The target is a DUF1508 domain-containing protein from an unclassified Candidatus Sulfopaludibacter, possibly a single domain of it: MGQSFTFIDTAGSQAQYTVYDQDHHHEFYWSTDHGDHGLAPSYAQAQDQARTVLKASMAVRRKTERDRTHR

The starting binder is a 126-residue nanobody (VHH): DVQLVESGGGLVQAGGSLRLSCAASGFTIGDYYTYWGRQAPGKGREWVSGIFPRTDVTAYASSVKGRFTISRDNAKNTLYLQMNNLKPEDTALYYCVKFEFTSGGGRNNPVPRRYWGQGTQVTVSS

The two are predicted to dock like this:
């Protein structure tokens, strides 16, 4: 089973990520509600990866939103 | 269908550099989490570095951070690992991996799926 966390970036956007540690000692899988996923050698790095990926994904989504509204 | 072919390994003296390549086919490399792993003789597989889809976000194992750089070229559908300041403990079979699992987050117990290449040998002499 995974544990879910809420990440809020500096622009106030929020999304969730989940870190898994079941049945895979020292292989920490993670996923985000933006459809990202990966693995890391530690729980701390899994959280760092997920948060970093969400920050980047949120920034891309904000740019896409702005580009659509400039029409 | 998914195929990953590593190259660029070899014998190098400590302090030297190598650049590994992983040519991907059957999928678009920029759409998936892909990573380099390594396996030294008599040891388990070790995650080395990963690059995330659609961004320039990268991550590194602490043992290689500052010495190795992962990158990808979407036009060539190829993943790279630049290895500098090589040490004897970096001696291993290096392989690239396509990683994915079921979307939907923590609701279900998602199943990881990995596709790997055959690897390329890196040997660092002291």
């Amino acid at each position: 089973m995974g544990q879910s966390f809420t990440f809020i970036d500096t622009a106030g956007s929020q999304a969730q990520y989940t870190v898994y540690d079941q049945d895979h000692h020292h292989e920490f899988y993670w996923s985000t509600d933006h459809g990202d996923h990966g693995l890391a050698p530690s729980y701390a790095q899994a959280q760092d990866q997920a948060r970093t990926v969400l920050k980047a994904s949120m920034a891309v989504r904000r740019k896409t939103e702005r580009d659509r509204t400039h029409r | 269908d998914v195929q990953l072919v590593e190259s660029g390994g070899g014998l190098v003296q400590a302090g030297g550099s190598l650049r590994l390549s992983c040519a991907a086919s059957g999928f678009t490399i920029g759409d998936y989490y892909t990573y380099w792993g390594r396996q030294a003789p008599g040891k388990g597989r070790e995650w080395v570095s990963g690059i995330f889809p659609r961004t320039d976000v990268t991550a590194y194992a602490s043992s290689v951070k500052g010495r190795f750089t992962i990158s990808r070229d979407n036009a060539k559908n190829t993943l790279y690992l630049q290895m500098n300041n090589l040490k004897p403990e970096d001696t291993a079979l290096y392989y690239c991996v396509k990683f994915e699992f079921t979307s939907g987050g923590g609701r279900n117990n998602p199943v990881p799926r990995r596709y790997w290449g055959q690897g390329t040998q890196v040997t660092v002499s002291s």

Residues are numbered sequentially along each chain, not by an antibody scheme. All structures and binding effects described here are computed, and none has been measured.

The site spans the target's strands and a helix. On the strands, the binder's CDR3 lays Phe99, Phe101, Pro110 and Pro112 over a surface that includes target Tyr20, Tyr29, His37, Gly38 and Leu39, with CDR1 Tyr33 and Tyr35 alongside. CDR2 meets the helix from target Gln49 to Ala56, and its Phe52 also reaches target Trp30. Framework Trp47 and Tyr60 extend the interface, while binder Arg54 and Arg114 form salt bridges with target Asp36 and Glu27, respectively.

Each variant is compared with the parent, the best design up to that point.

## Variant 1: A59E

With A59E, the nanobody is predicted to bind far worse. In the parent, the small CDR2 Ala59 rests against target Gln49. A longer, charged side chain may be hard to accommodate in this parent, but the variant has no reliable pose to confirm that.

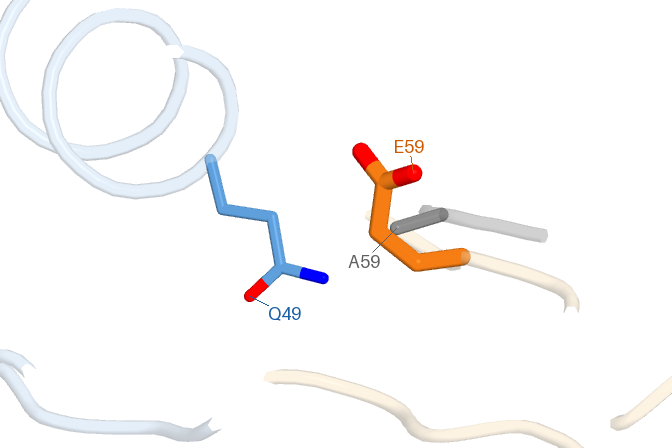
A59E beside target Gln49, with the old side chain in gray, the new one in orange and target residues in blue. These views use one predicted model apiece and draw its polar contacts as dashes; the text goes by what most predictions agree on, which may be fewer bonds.

## Variant 2: F52G, T55S, F101Y

Combining F52G, T55S and F101Y makes the modelled interface deteriorate. The swaps remove a ring from target Trp30, Gln49 and Val53, trim a methyl beside target Ala56, and add a hydroxyl near target Tyr29 and His37. Lost packing is a plausible cause, though the variant cannot be placed with confidence and no swap can be singled out.

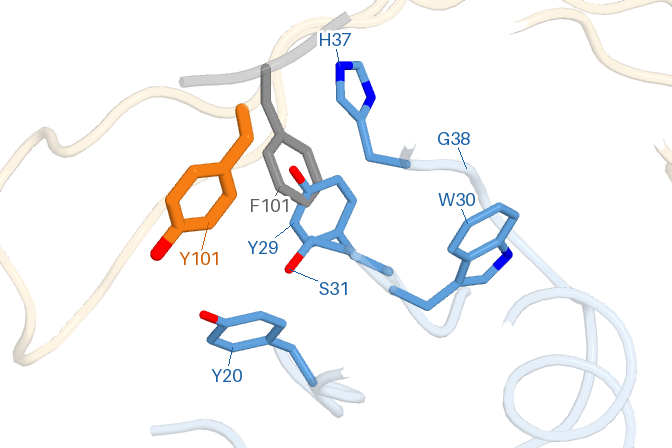
F101Y with target Tyr20, Tyr29, Ser31 and His37.

## Variant 3: F99Y

F99Y alone is predicted to bind worse. CDR3 Phe99 lies against target Tyr29, His37, Gly38 and Leu39. The new pose is uncertain, but since tyrosine adds only a hydroxyl, this spot may lack room or a hydrogen-bond partner for it.

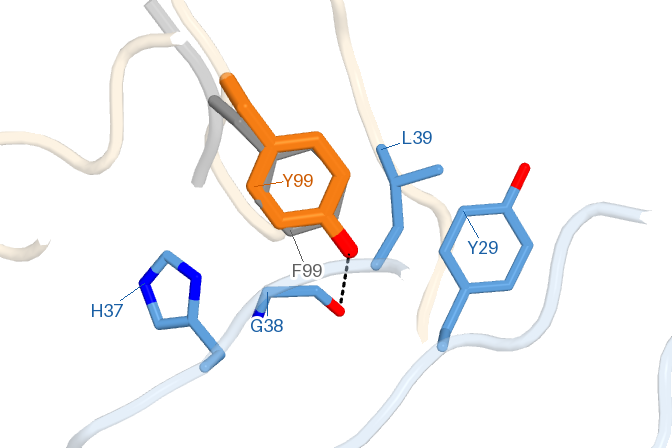
F99Y with target Tyr29, His37, Gly38 and Leu39.

## Variant 4: F52Y, G105S

F52Y and G105S together worsen predicted binding. Binder Phe52 sits against target Trp30, Gln49 and Val53, whereas CDR3 Gly105 makes no lasting contact. A hydroxyl may suit that largely nonpolar patch poorly, or serine may restrict the loop; no dependable pose settles the question.

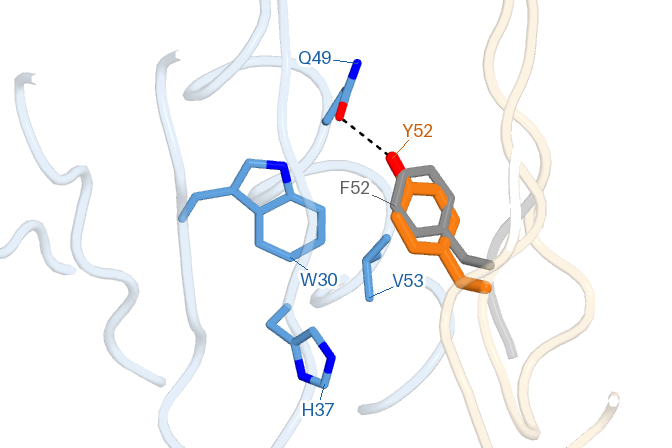
F52Y with target Trp30, His37, Gln49 and Val53.

## Variant 5: A59G, P112V

With A59G and P112V, the modelled interface deteriorates. The first swap removes the methyl next to target Gln49, and the second replaces a CDR3 proline lying on target Tyr29. Both loosen the backbone, which could explain why no clear binding pose emerges.

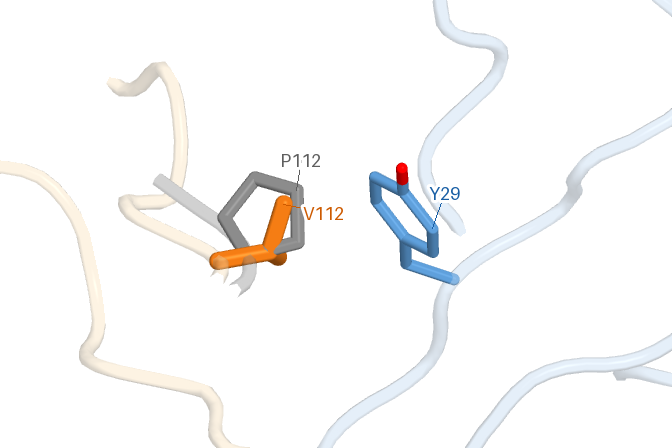
P112V beside target Tyr29.

## Variant 6: F101A, R114G

The variant carrying F101A and R114G is predicted to bind worse. It gives up a CDR3 ring on the target's strands, along with the arginine that pairs with target Glu27 and both hydrogen-bonds to and lies against target Tyr29. Its pose is unreliable, and the two losses cannot be separated.

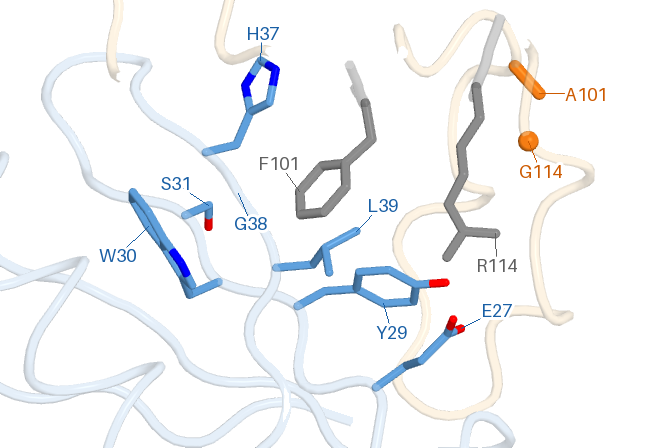
F101A and R114G laid onto the parent's pose, with target Glu27, Tyr29, Ser31 and His37.

## Variant 7: I29F

I29F leaves predicted binding about the same. Neither side chain at this CDR1 position makes steady contact with the target, which probably explains the indifference. The swap is not kept.

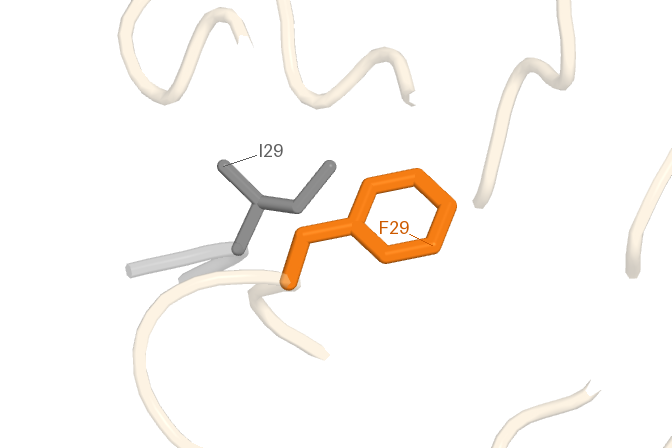
I29F, with no target residue close enough to draw.

## Variant 8: E100T, P110I, R114V

When E100T, P110I and R114V are combined, the modelled interface deteriorates sharply. In the parent's CDR3, Glu100 only grazes target His37, Pro110 rests on target Tyr20, and Arg114 engages target Glu27 and Tyr29. Valine cannot replace the arginine's polar bonds, but with three swaps and no trustworthy pose, that is only one possible cause.

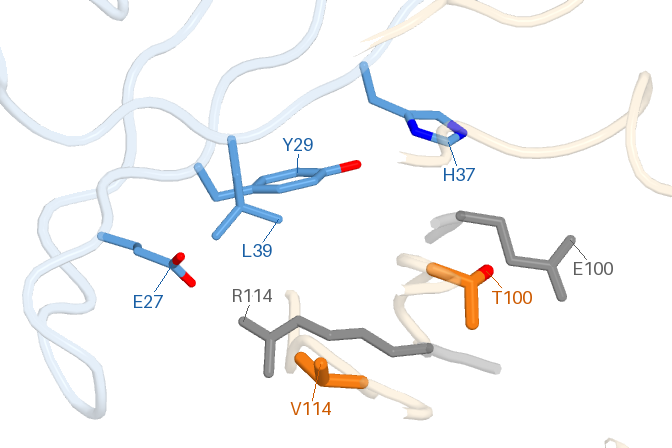
R114V and E100T with target Glu27, Tyr29, His37 and Leu39.

## Variant 9: Y33Q, T34M, F52W

With Y33Q, T34M and F52W, the modelled interface improves, and this variant replaces the starting design as the parent. Binder Trp52 keeps the packing against target Trp30, Gln49 and Val53 and adds a hydrogen bond to the backbone of target His37. An indole offers both a broad nonpolar face and an NH donor, which appears to suit this spot.

In CDR1, Gln33 still touches target Gly38 but loses the tyrosine's hydrogen bond to the target's Leu39 backbone, and position 34 has no steady contact before or after. Binder Arg114 also stops packing against target Tyr29. The contacts offer a rationale, but the gain belongs to the three swaps together.

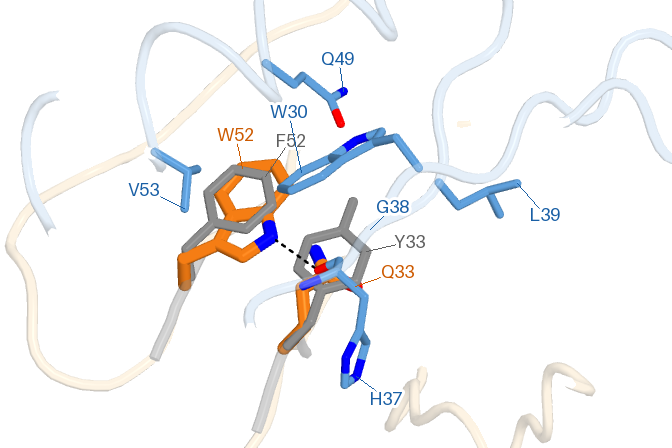
F52W and Y33Q with target Trp30, His37, Gly38, Leu39, Gln49 and Val53.

## Variant 10: F101E

F101E is predicted to bind better and is carried forward. Binder Phe101 covers target Tyr29, Ser31 and His37, whereas the glutamate only brushes His37. Elsewhere in CDR3, Ser103 now meets target Gly35, Val111 meets target Tyr29, and Arg114 meets target Leu39. The benefit may therefore come from the loop settling differently, since the glutamate itself adds little contact.

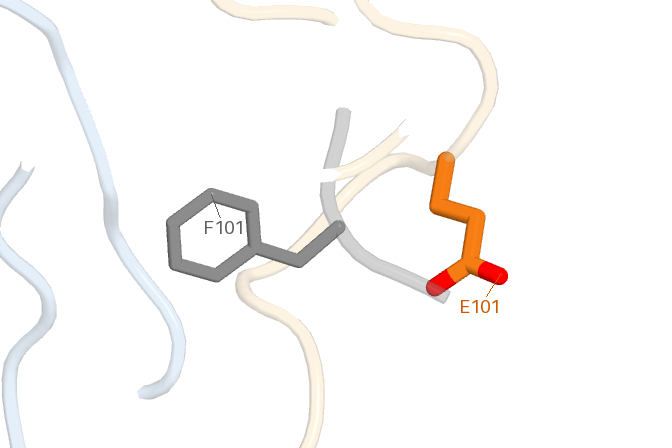
F101E, with the old binder laid onto the new pose and no target residue close enough to draw.

## Variant 11: R54K, T55H, R114K

R54K, T55H and R114K give a nanobody predicted to bind worse. Binder Lys54 loses the salt bridge to target Asp36, although His55 next to it hydrogen-bonds to that aspartate and touches target Ala56 and Ser57. Binder Lys114 retains the bridge to target Glu27 but loses contact with target Leu39. Conserving charge seems insufficient, perhaps because lysine lacks arginine's reach and flat guanidinium group.

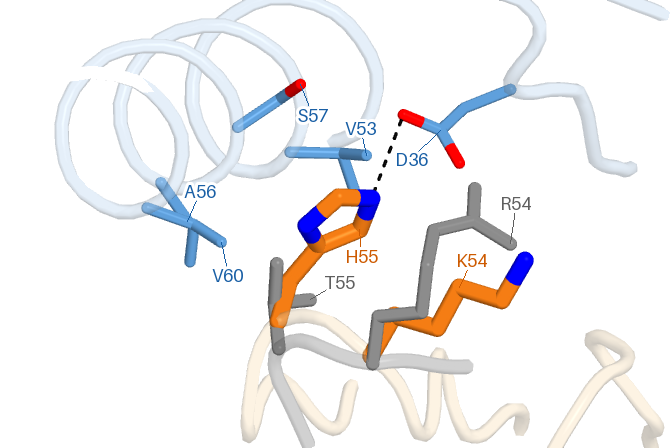
T55H and R54K with target Asp36, Ala56 and Ser57.

## Variant 12: W52M, P110M

After W52M and P110M, the modelled interface deteriorates greatly. Binder Met52 still touches target Trp30 and Val53 but loses target Gln49 and the bond to the His37 backbone. Binder Met110 just grazes target Tyr29, where proline rests on both Tyr20 and Tyr29. Flexible chains may fit these surfaces less well than rings, and a new contact between binder Asn109 and target Tyr20 does not compensate.

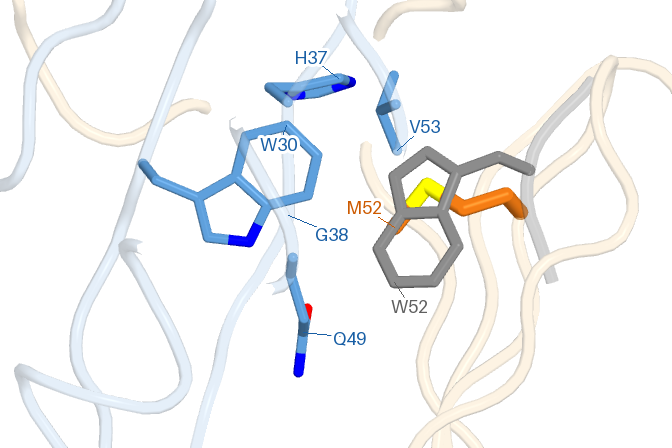
W52M with target Trp30, His37, Gln49 and Val53.

## Variant 13: G104D, R114H

Pairing G104D with R114H makes predicted binding far worse. The backbone hydrogen bond from CDR3 Gly104 to target His37 disappears. Binder His114, shorter than arginine and mostly neutral, stays against target Leu39 but forms no salt bridge with target Glu27. Framework Trp47 also loses its hydrogen bond to the target's Leu39 backbone and its packing against target Pro41 and Gln49, so the disturbance extends beyond the loop.

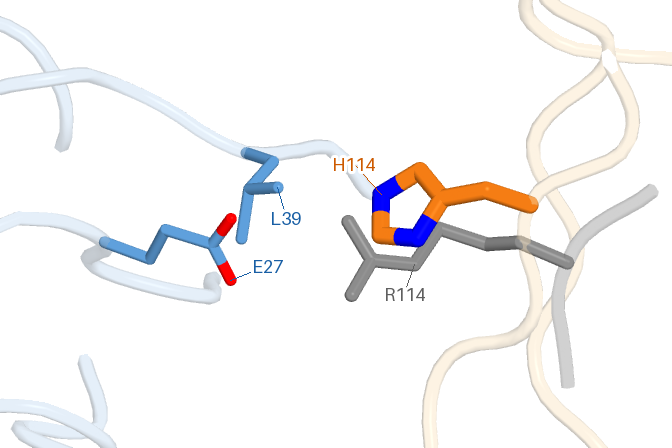
R114H with target Glu27 and Leu39.

## Variant 14: W52G

W52G on its own is predicted to bind far worse. Glycine has no side chain to cover target Trp30, Gln49 and Val53 or to reach the His37 backbone, and the binder no longer has a well-defined pose. This single swap is direct evidence that the modelled interface depends on Trp52.

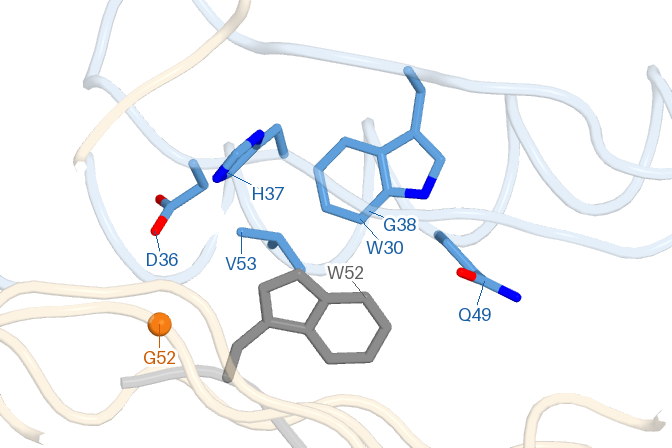
W52G with target Trp30, His37, Gln49 and Val53.

## Variant 15: G104L, P110D, R114S

With G104L, P110D and R114S, the modelled interface deteriorates severely. These CDR3 positions all let go of their target partners: His37, the Tyr20 and Tyr29 pair, and Glu27 and Leu39, respectively. The pose shifts, moving binder Val111 from target Tyr29 to His24. Binder Tyr60 loses its backbone bond to target Gln45, and binder Ser103 leaves target Gly35, suggesting that CDR3 helps orient the whole nanobody.

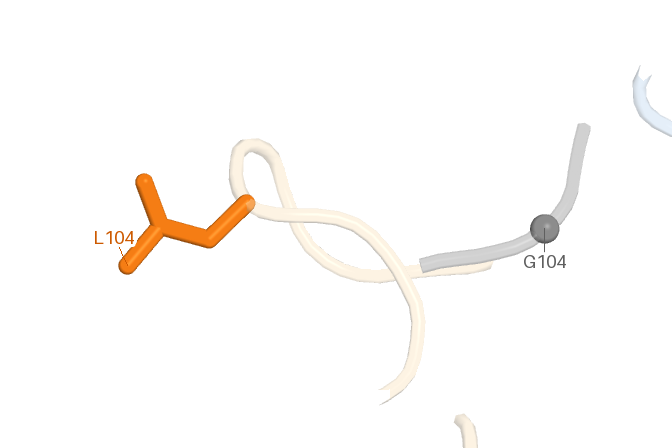
G104L, with the old binder laid onto the new pose and no target residue near enough to show.

## Variant 16: Q33Y, W52L, T55S

The combination of Q33Y, W52L and T55S is predicted to bind worse. Binder Tyr33 recovers its hydrogen bond to the target's Leu39 backbone. Binder Leu52 touches target Trp30, Asp36 and Val53 but loses the Gln49 contact and the His37 bond.

Also in CDR2, Ser55 leaves target Ala56, Arg54 loses its bridge to target Asp36, and Val57 comes off target Thr52 and Val53. These losses apparently outweigh the gains, which include binder Trp47 against target Ala40 and a backbone bond from binder Asn109 to target Tyr20.

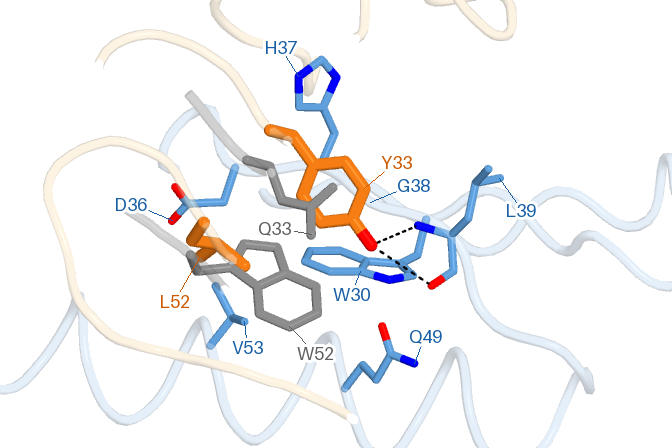
W52L and Q33Y with target Trp30, Asp36, His37, Gly38, Leu39 and Val53.

## Variant 17: W52Y, R114H

W52Y with R114H causes a large deterioration in the modelled interface. Tyrosine is aromatic but places its donor differently from tryptophan, so it may miss the target's His37 backbone. Histidine is probably also a poor partner for target Glu27. No reliable pose is available to check either idea.

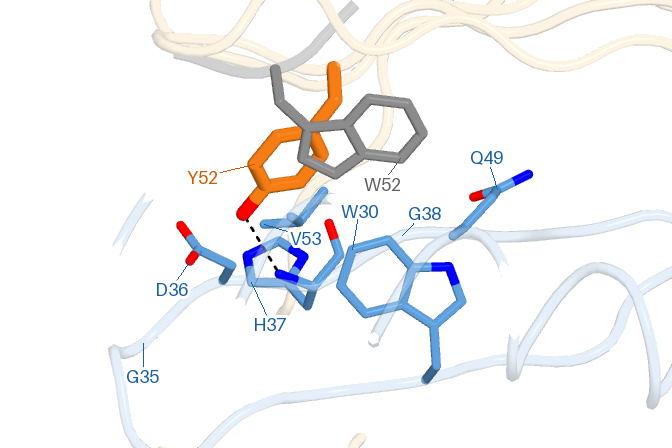
W52Y with target Trp30, His37, Gln49 and Val53.

## Variant 18: A59E, G104K

With A59E and G104K, the nanobody is predicted to bind better, and both swaps are kept. Binder Glu59 lies against target Gln49 as alanine does, while Lys104 gives up glycine's backbone bond to target His37 and has no steady contact. Binder Val111 takes over from Arg114 against target Leu39, and binder Ser103 leaves target Gly35.

These contacts do not explain the gain. A59E alone is strongly unfavorable in the starting design, so its effect seems to depend on G104K, the earlier swaps, or both.

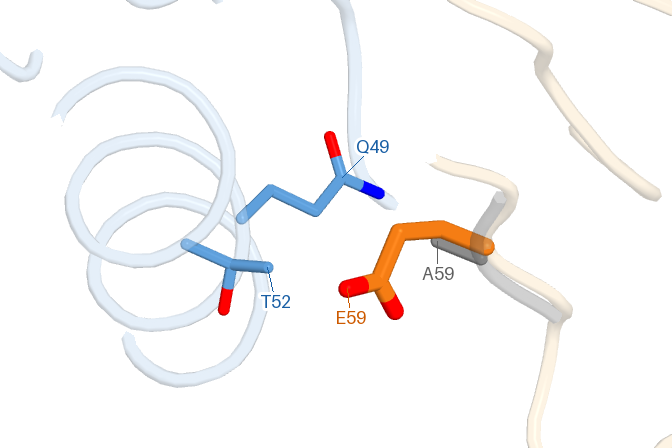
A59E with target Gln49 and Thr52.

## The final design

Variant 18 is the best design overall: DVQLVESGGGLVQAGGSLRLSCAASGFTIGDYQMYWGRQAPGKGREWVSGIWPRTDVTEYASSVKGRFTISRDNAKNTLYLQMNNLKPEDTALYYCVKFEETSKGGRNNPVPRRYWGQGTQVTVSS

It carries Y33Q, T34M, F52W, A59E, F101E and G104K. It is predicted to bind far better than the starting design, with a confidently modelled interface.

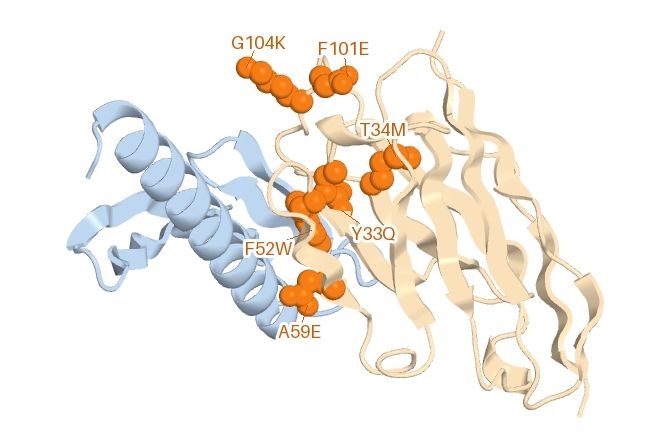
The whole final complex, with the target in pale blue, the binder in pale orange and side chains that differ from the start as orange spheres.

## What this target wants

The predictions favor tryptophan at binder position 52, covering target Trp30, Gln49 and Val53 and hydrogen-bonding to the His37 backbone. Every variant that replaces it fares worse, though only glycine is tested alone. Around it, the favored CDR2 has Arg54 paired with target Asp36, and compact Thr55 and Val57 against the helix.

On the strands, the models favor rings and nonpolar side chains: binder Phe99 over target His37 to Leu39, and binder Pro110, Val111 and Pro112 around target Tyr29. Binder Tyr35 and Trp47 cover target Leu39, and the binder's Tyr60 backbone bonds to target Gln45. Target Glu27 pairs with binder Arg114 and, in the final design, framework Arg45. All variants that replace Arg114 are predicted to bind worse, although each has other swaps too.

The predictions argue against shrinking binder position 52, adding a hydroxyl at 99, or giving up the interface arginines and CDR3 prolines. Glutamate is preferred to phenylalanine at 101 in the parent where it is tested, despite making less contact. Swaps at 59 and 104 have mixed outcomes and are best reassessed in each new parent.